# Designing a nanobody against an isochorismatase

The target is an isochorismatase from Oscillospiraceae: MPDHNALLVIELQNDFLWEQRKEKFPYPTEALIQAVNAEIDARSADGWDVIYIAQIFPDTPSNHIIFDFCIEGTEGAKLYSGLHVASELYFEKNVADTFLAKDFAAFMEQQGYSHIELCGTDEAGSIAATAKGALKTGAAVSIRKNCVASRFPANKLAPIRYELKTLGVQYV

The starting nanobody, numbered sequentially along its chain: QVQLQESGGGLVQPGGSLRLSCAASGSILSDYINGWYRQPPGKQREWVATINDYFGEFYADSVKGRFAISRDNAKNTVYLQMNDLKPEDTAVYYCNADIDKDDSWGQGTQVTVSS

Predicted structure:
């Protein structure tokens, strides 16, 4: 099969990465974005599709009460301004496993990628869930170690990493 | 499509407790945002509580500290523990599972808080 490869850039949005959000989302924004931007540039130069995935909750009265982040149409829901944008491939989801978003799943089925690499946040959340979803497509799946971050403690991360590696996800 | 069935409603005196259950079939409930909503007599449906594995548990101010949402993944069931019940908690309670703006709802279970 000819190589057809994708880099998934997951949840690198203002509400997760702004300095004023660090109490809730203590991600190392500068270091993470620098590493992810380098990966985006490298994979784009190699002819990979770069696909952006955003956590988006619909703009409803209840969602403003339930969630105070990633509300559709807000500045917080937008991709972080320092993130390199190498394509117009952009998909929205409201749950952790991106492959449960029907438009994304249909697109990925049509493309038939041989290799799917993940970066972004959260390694214990949407990254882990989406990596499992990606494995079900039959693609080789990898996570770029320096291009992920987590707000969860090591005792949560360790079993998740073990499970992913056991399932066939490569940490590179 | 997930199918949802609520149970555990009933008549209870003020100050009492009930535990509502929402059993799911057809899909894995933990793949969804799970919630409880209620419709008091003569009013619109209102949000009560939400659980999501990665973002946590959320409660309406009117129930915070009295109600607790939880999920048992082995039983594919979400619960609402309701303590210190008040007459204003009287409503039909609905379980919700939401994914990709595509909601599934149960048929509802009646909770009546009265002397």
């Amino acid at each position: 099969m000819p190589d057809h490869n994708a880099l998934l850039v997951i949840e690198l949005q203002n509400d997760f990465l702004w300095e004023q959000r660090k109490e809730k989302f203590p991600y190392p924004t500068e270091a993470l974005i620098q590493a992810v931007n380098a990966e985006i540039d490298a994979r784009s130069a190699d002819g990979w599709d770069v696909i952006y995935i955003a956590q988006i909750f619909p703009d409803t009265p209840s969602n403003h009460i339930i969630f105070d982040f990633c509300i559709e149409g807000t500045e917080g829901a937008k991709l972080y301004s320092g993130l390199h944008v190498a394509s117009e491939l952009y998909f929205e989801k409201n749950v952790a496993d991106t492959f449960l978003a029907k438009d994304f799943a249909a697109f990925m089925e049509q493309q038939g990628y041989s290799h799917i690499e993940l970066c972004g946040t959260d390694e214990a959340g949407s990254i882990a869930a989406t990596a499992k979803g990606a494995l079900k497509t039959g693609a080789a799946v990898s996570i770029r170690k320096n291009c992920v971050a987590s707000r969860f403690p090591a005792n949560k991360l360790a079993p998740i990493r073990y499970e992913l590696k056991t399932l066939g996800v490569q940490y590179v | 499509q997930v199918q949802l069935q609520e149970s555990g409603g009933g008549l209870v005196q003020p100050g009492g407790s009930l535990r509502l259950s929402c059993a799911a079939s057809g899909s894995i409930l933990s793949d969804y945002i799970n919630g409880w909503y209620r419709q008091p007599p003569g009013k619109q449906r209102e949000w009560v509580a939400t659980i999501n594995d990665y973002f946590g548990e959320f409660y309406a101010d009117s129930v915070k500290g009295r109600f607790a949402i939880s999920r048992d993944n082995a039983k594919n069931t979400v619960y609402l523990q309701m303590n210190d019940l008040k007459p204003e908690d009287t409503a039909v309670y609905y379980c919700n599972a939401d994914i990709d703006k595509d909601d599934s709802w149960g048929q509802g279970t009646q909770v009546t808080v009265s002397s």

Every structure and outcome here comes from computation, and none from an experiment.

## Hydrophobic and polar contacts across the loops

The first candidate is I33L/F55V. Ile33 in CDR1 rests against the target's Phe57 and Asn94, while Phe55 in CDR2 sits among its Phe16, Gln55, Phe57 and Phe69. In silico, affinity declines relative to the starting design, which stays the parent. The variant has no reliable pose. Valine is probably too short to fill the aromatic patch, though leucine's different shape may also matter.

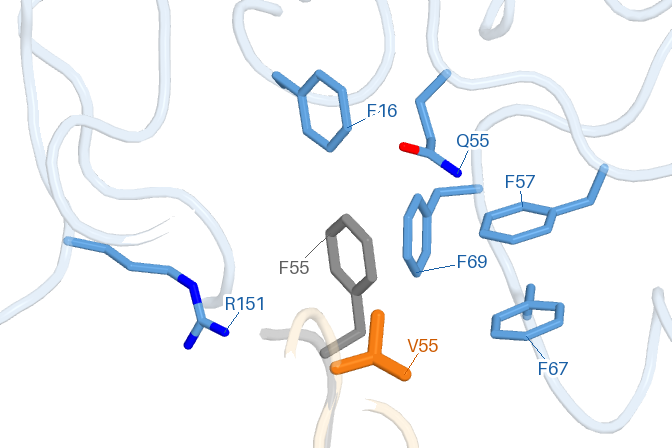
F55V near the target's Phe16, Gln55, Phe57 and Phe69, with the old side chain gray, the new one orange and target residues blue. Throughout, dashed lines are the polar contacts of just the one model drawn; the description keeps to bonds found in a majority of the models.

Next comes D31T/D100G. Asp31 touches the target's Leu100. Asp100 in CDR3 lies against target Ala101 and hydrogen-bonds to Asn94 through its own backbone and to the backbone of Lys102. The pair is expected to weaken binding and is dropped. No placement is trustworthy, perhaps because glycine removes a hydrogen-bonding side chain and loosens the loop.

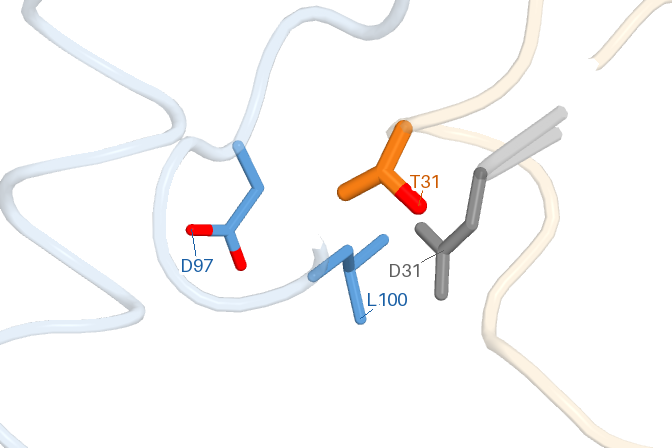
D31T beside the target's Asp97 and Leu100.

F55S/D102M changes the ring in the aromatic patch and the aspartate that forms a salt bridge with the target's Lys102. Compared with the parent, this binder shows a predicted loss of affinity. Its pose is uncertain, but serine offers little nonpolar surface and methionine has no charge, so either could be responsible.

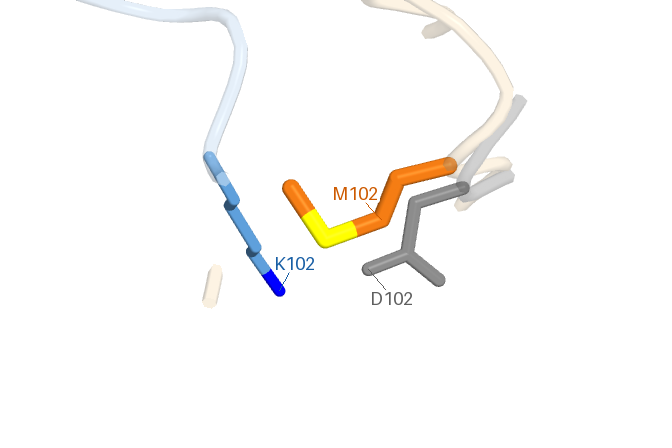
D102M, overlaid on the parent's pose, with the target's Lys102.

## CDR3 and the CDR2 aromatics

In D98F/D103E, both substitutions fall in CDR3, where Asp98 only grazes the target's Asn94 and Val95 and the binder's Asp103 has no lasting contact. Computed affinity improves, and this becomes the parent. Phe98 settles against Asn94, which Ile33 stops touching, while Glu103 still makes no stable contact. The added packing may help, although the two effects cannot be separated.

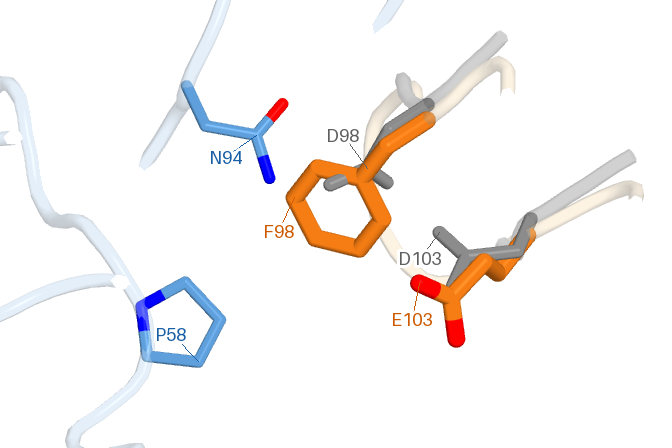
D98F/D103E, with the target's Pro58 and Asn94.

F55G/F98M replaces that new ring on Asn94 along with Phe55, which now contacts the target's Gln55, Phe57 and Phe69. It is expected to weaken binding, and the parent stays. The complex is too uncertain to read. Still, every candidate that has shrunk Phe55 has fared worse, suggesting that this patch needs a large side chain.

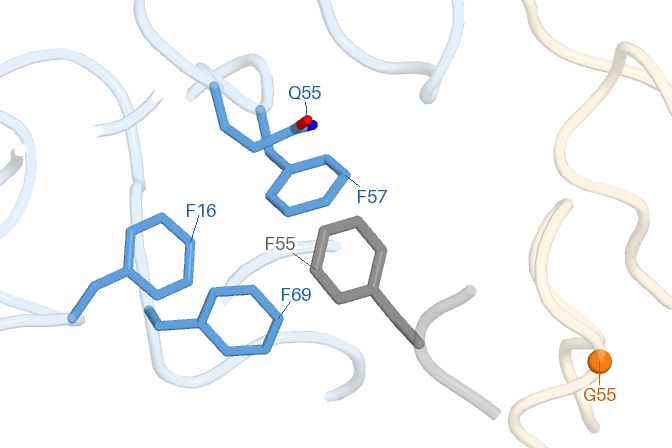
F55G, overlaid on the parent's pose, with the target's Phe16, Gln55, Phe57 and Phe69.

The next pair is Y54F/K101I. Tyr54 lies on the target's Gly125 and makes a backbone hydrogen bond to Arg151, and Lys101 pairs with target Asp103. The variant shows a large predicted loss of affinity and is set aside. With no dependable pose, the cause is unclear. Phenylalanine keeps the ring and loses only a hydroxyl, so removing the salt bridge may be the costlier change.

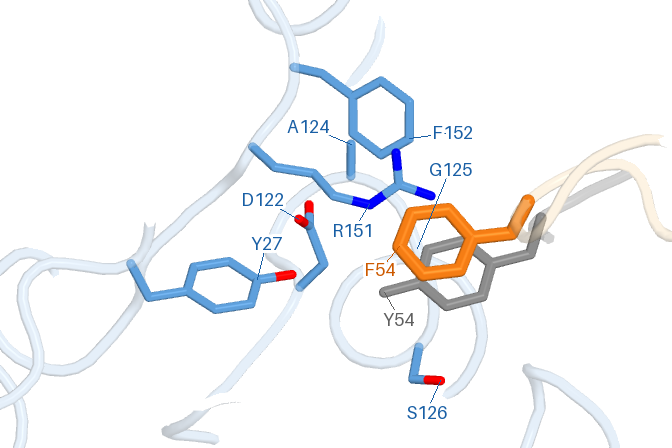
Y54F near the target's Gly125, Ser126, Arg151 and Phe152.

## Position 54 and the surface around Leu100

Y54W/I99V alters the same tyrosine over Gly125, together with Ile99, which contacts the target's Val95 and Leu100. In silico, affinity rises, making this the new parent. Trp54 keeps the tyrosine's contacts and also reaches target Ala96 and Ala124. Val99 retains both of its partners, and Phe55 regains target Phe16. A broad indole plausibly suits a surface of such small residues, but valine may contribute too.

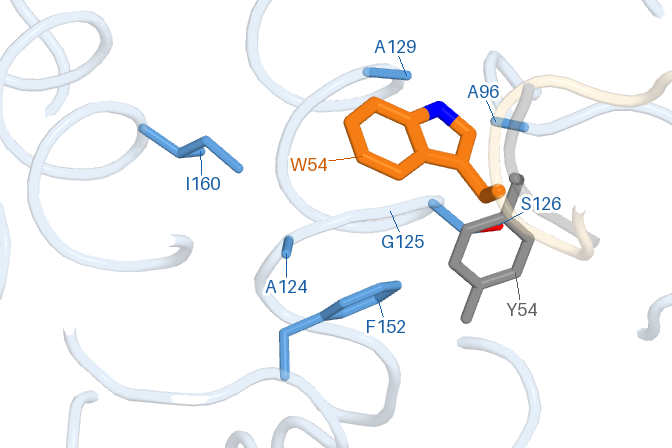
Y54W with the target's Ala96, Ala124 and Gly125.

D31R/D102H replaces the aspartates facing the target's Leu100 and Lys102. It is expected to weaken binding sharply, so the parent is kept. No convincing pose emerges. Histidine cannot supply the negative charge that the lysine pairs with, and arginine may be too bulky beside the leucine.

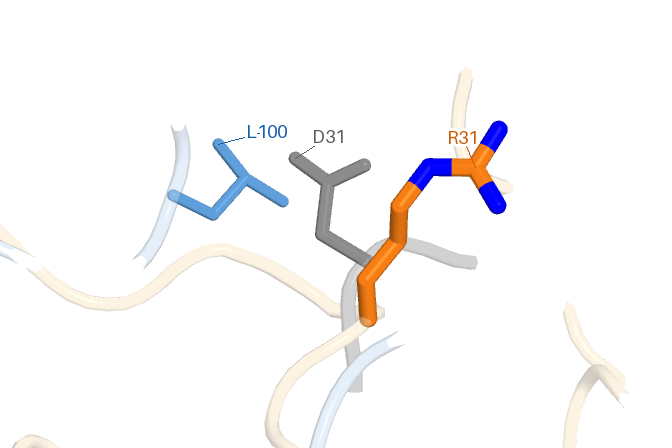
D31R next to the target's Leu100.

W54Y/F98Q restores tyrosine over target Ala96, Ala124 and Gly125, and replaces the phenylalanine now touching target Pro58 and Asn94. This binder shows essentially no change in predicted affinity, and the parent stands. Tyr54 keeps Gly125 and the backbone bond to Arg151, while Gln98 merely brushes target Val95. The lost packing would suggest a cost, so the contacts do not explain the tie. Apparently neither Trp54 nor Phe98 is indispensable.

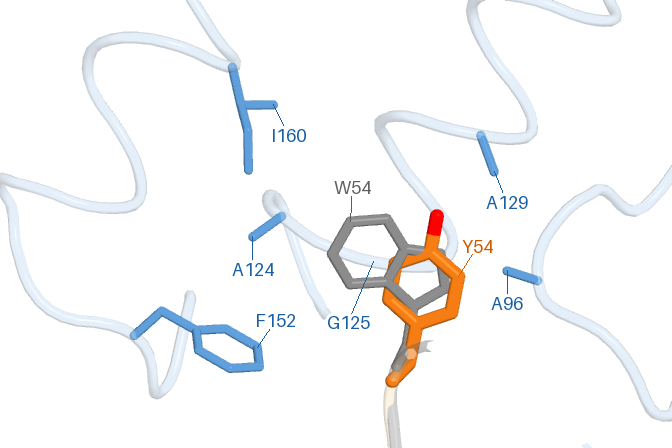
W54Y with the target's Ala96, Ala124 and Gly125.

F98P changes only the residue against Pro58 and Asn94. Computed affinity falls far below the parent's, and the proline is discarded. There is no reliable pose. Since aspartate and glutamine both allow a bound pose here, losing the phenyl ring seems an insufficient explanation. More likely, proline's constrained backbone and missing amide hydrogen distort the base of CDR3.

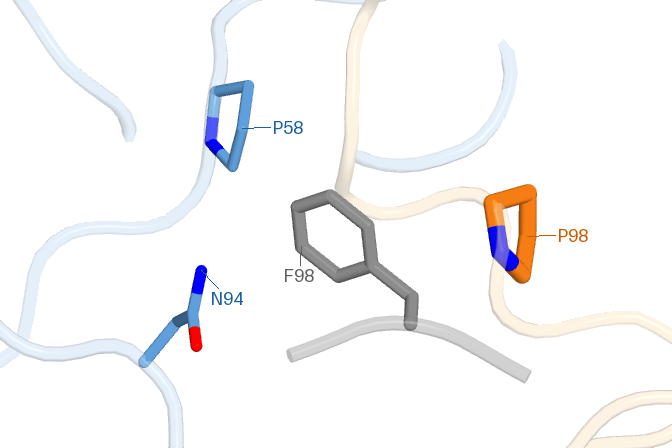
F98P, overlaid on the parent's pose, with the target's Pro58 and Asn94.

D31W/D102N returns to the aspartates at target Leu100 and Lys102. The pair is expected to weaken binding greatly and is not kept. The nanobody shifts: Trp31 only skims target Val95, and Asn102 has no steady partner. Binder Tyr32 meets target Phe57 and Asn94, and binder Tyr37 hydrogen-bonds to Ser62, but Ile33 leaves Val95 and Trp54 loses Gly125 and Arg151. Added bulk at 31, lost charge at 102, or both may dislodge the original pose.

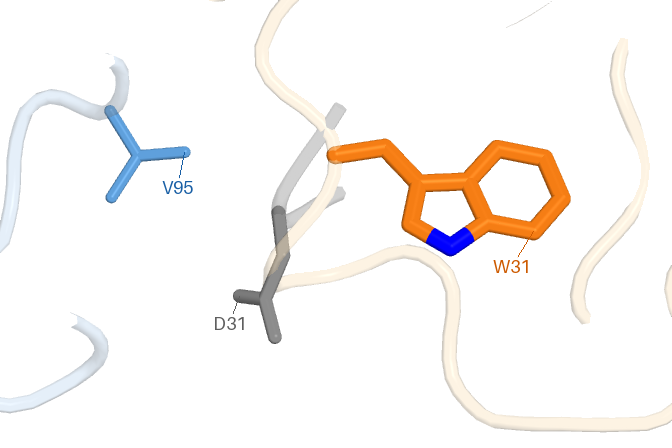
D31W near the target's Val95, with the parent overlaid on the new pose.

## Around Phe67 and Val95

N52T changes a CDR2 asparagine that has no consistent target contact. The binder shows a predicted gain in affinity and takes over as parent. Thr52 rests on the target's Phe67. Next door, Asp53 now touches target Ala96 and hydrogen-bonds to its backbone, and Trp54 reaches target Phe152. Threonine's methyl group suits an aromatic neighbour, and its branched shape may help seat the whole loop.

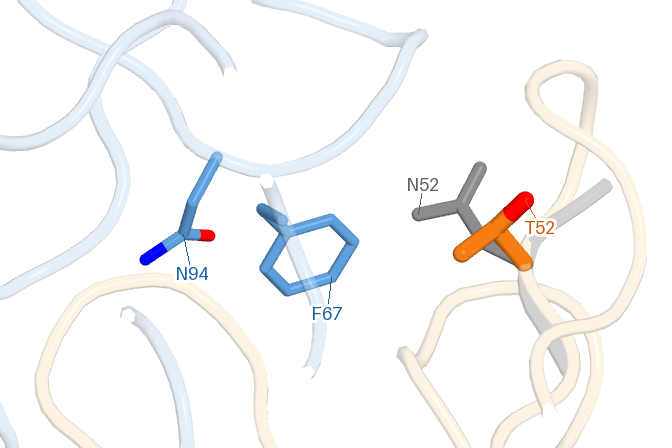
N52T with the target's Phe67 and Asn94.

V99W/D100Q alters the valine on target Val95 and Leu100 and the aspartate linking target Asn94, Ala101 and Lys102. In silico, affinity declines, leaving the parent in place. Trp99 makes only glancing contacts, and Gln100 keeps Asn94 and Ala101 but loses the bond to Lys102's backbone. Phe58 gains target Phe69, yet Ile33 leaves Val95, Phe98 leaves Asn94, and Lys101 loses its salt bridge. The larger side chains probably keep CDR3 from lying close.

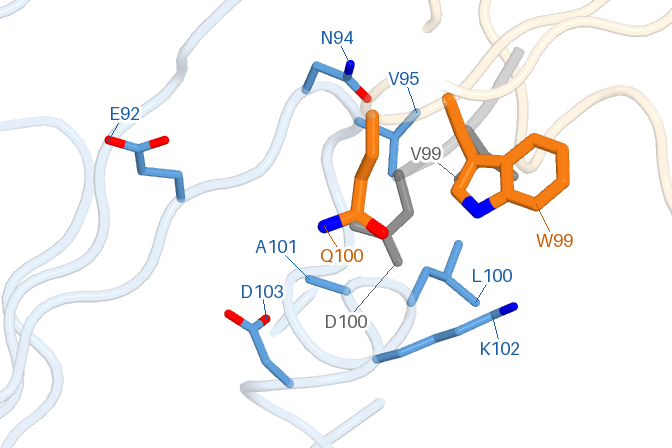
V99W/D100Q with the target's Asn94, Val95, Leu100, Ala101 and Lys102.

I33A trims the isoleucine that bridges the target's Phe57 and Val95. It is expected to weaken binding and is not carried forward. Ala33 scarcely reaches Val95, while Thr52 loses Phe67 and Asp53 loses its hold on Ala96. Isoleucine thus seems both to fill a nonpolar space and to support CDR2.

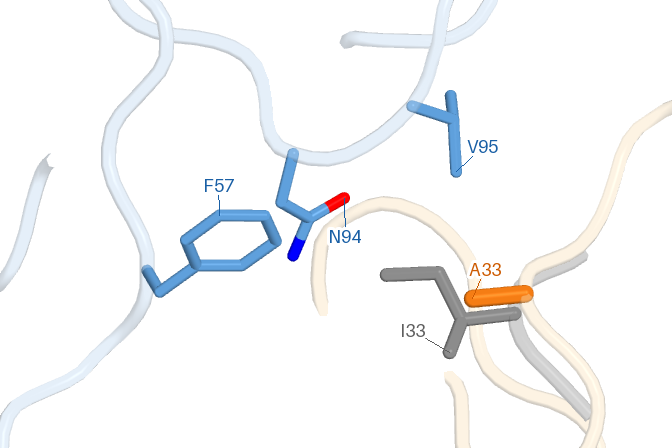
I33A with the target's Phe57, Asn94 and Val95.

I33E/V99I puts a charge in that same space and lengthens the valine on target Val95 and Leu100. Against the parent, this binder shows a large predicted loss of affinity. Glu33 contacts target Phe67 instead of Phe57 and Val95, whereas Ile99 keeps the valine's partners. Earlier parents carried Ile99, so a carboxylate among nonpolar residues is the likelier cause.

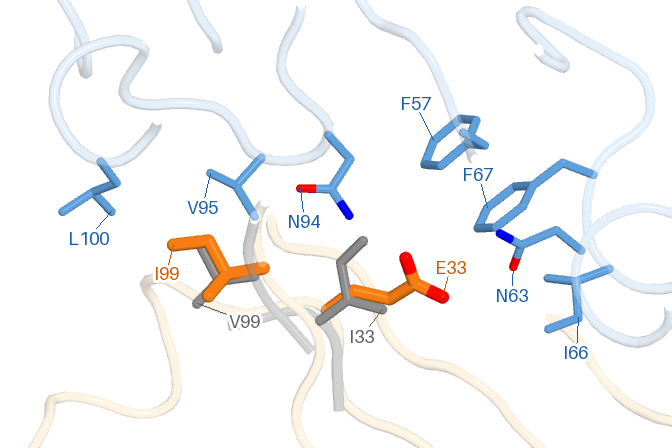
I33E/V99I with the target's Phe57, Phe67, Val95 and Leu100.

## The interface as a whole

The best design carries N52T/Y54W/D98F/I99V/D103E. It has a confidently modelled interface and is predicted to bind far better than the start.

Its sequence is: QVQLQESGGGLVQPGGSLRLSCAASGSILSDYINGWYRQPPGKQREWVATITDWFGEFYADSVKGRFAISRDNAKNTVYLQMNDLKPEDTAVYYCNAFVDKDESWGQGTQVTVSS

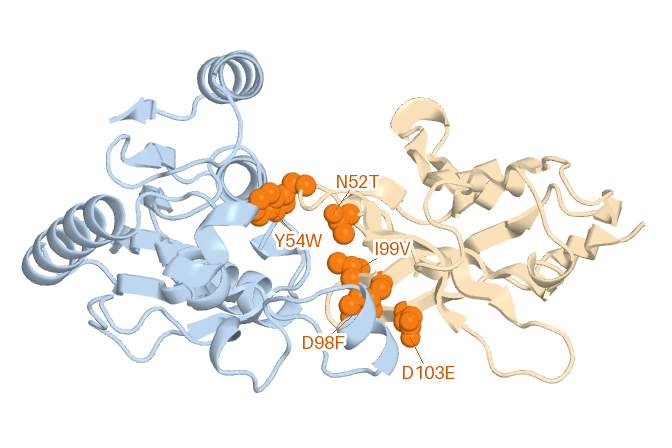
The final complex, with the target pale blue, the binder pale orange and side chains that differ from the start as orange spheres.

The predictions favor a nonpolar core: Phe55 among the target's Phe16, Phe25, Phe57 and Phe69, and a branched hydrophobic Ile33 against Phe57 and Val95. Threonine at 52 suits target Phe67. Trp47, Thr50 and Phe58, which were never varied, cover the target's Ile65 to Phe67. Position 54 accommodates tryptophan or tyrosine over target Gly125, with a backbone bond to Arg151.

In CDR3, they favor valine or isoleucine at 99 against target Val95 and Leu100, Asp100 for hydrogen bonding, and Lys101 and Asp102 opposite the target's Asp103 and Lys102. Position 98 allows more variety.

The clearest things to avoid are proline at 98 and alanine at 33, each tested alone. Paired substitutions also argue, less decisively, against small residues at 55, a charge at 33, bulk at 31, tryptophan at 99, and replacing the charged residues at 100 to 102.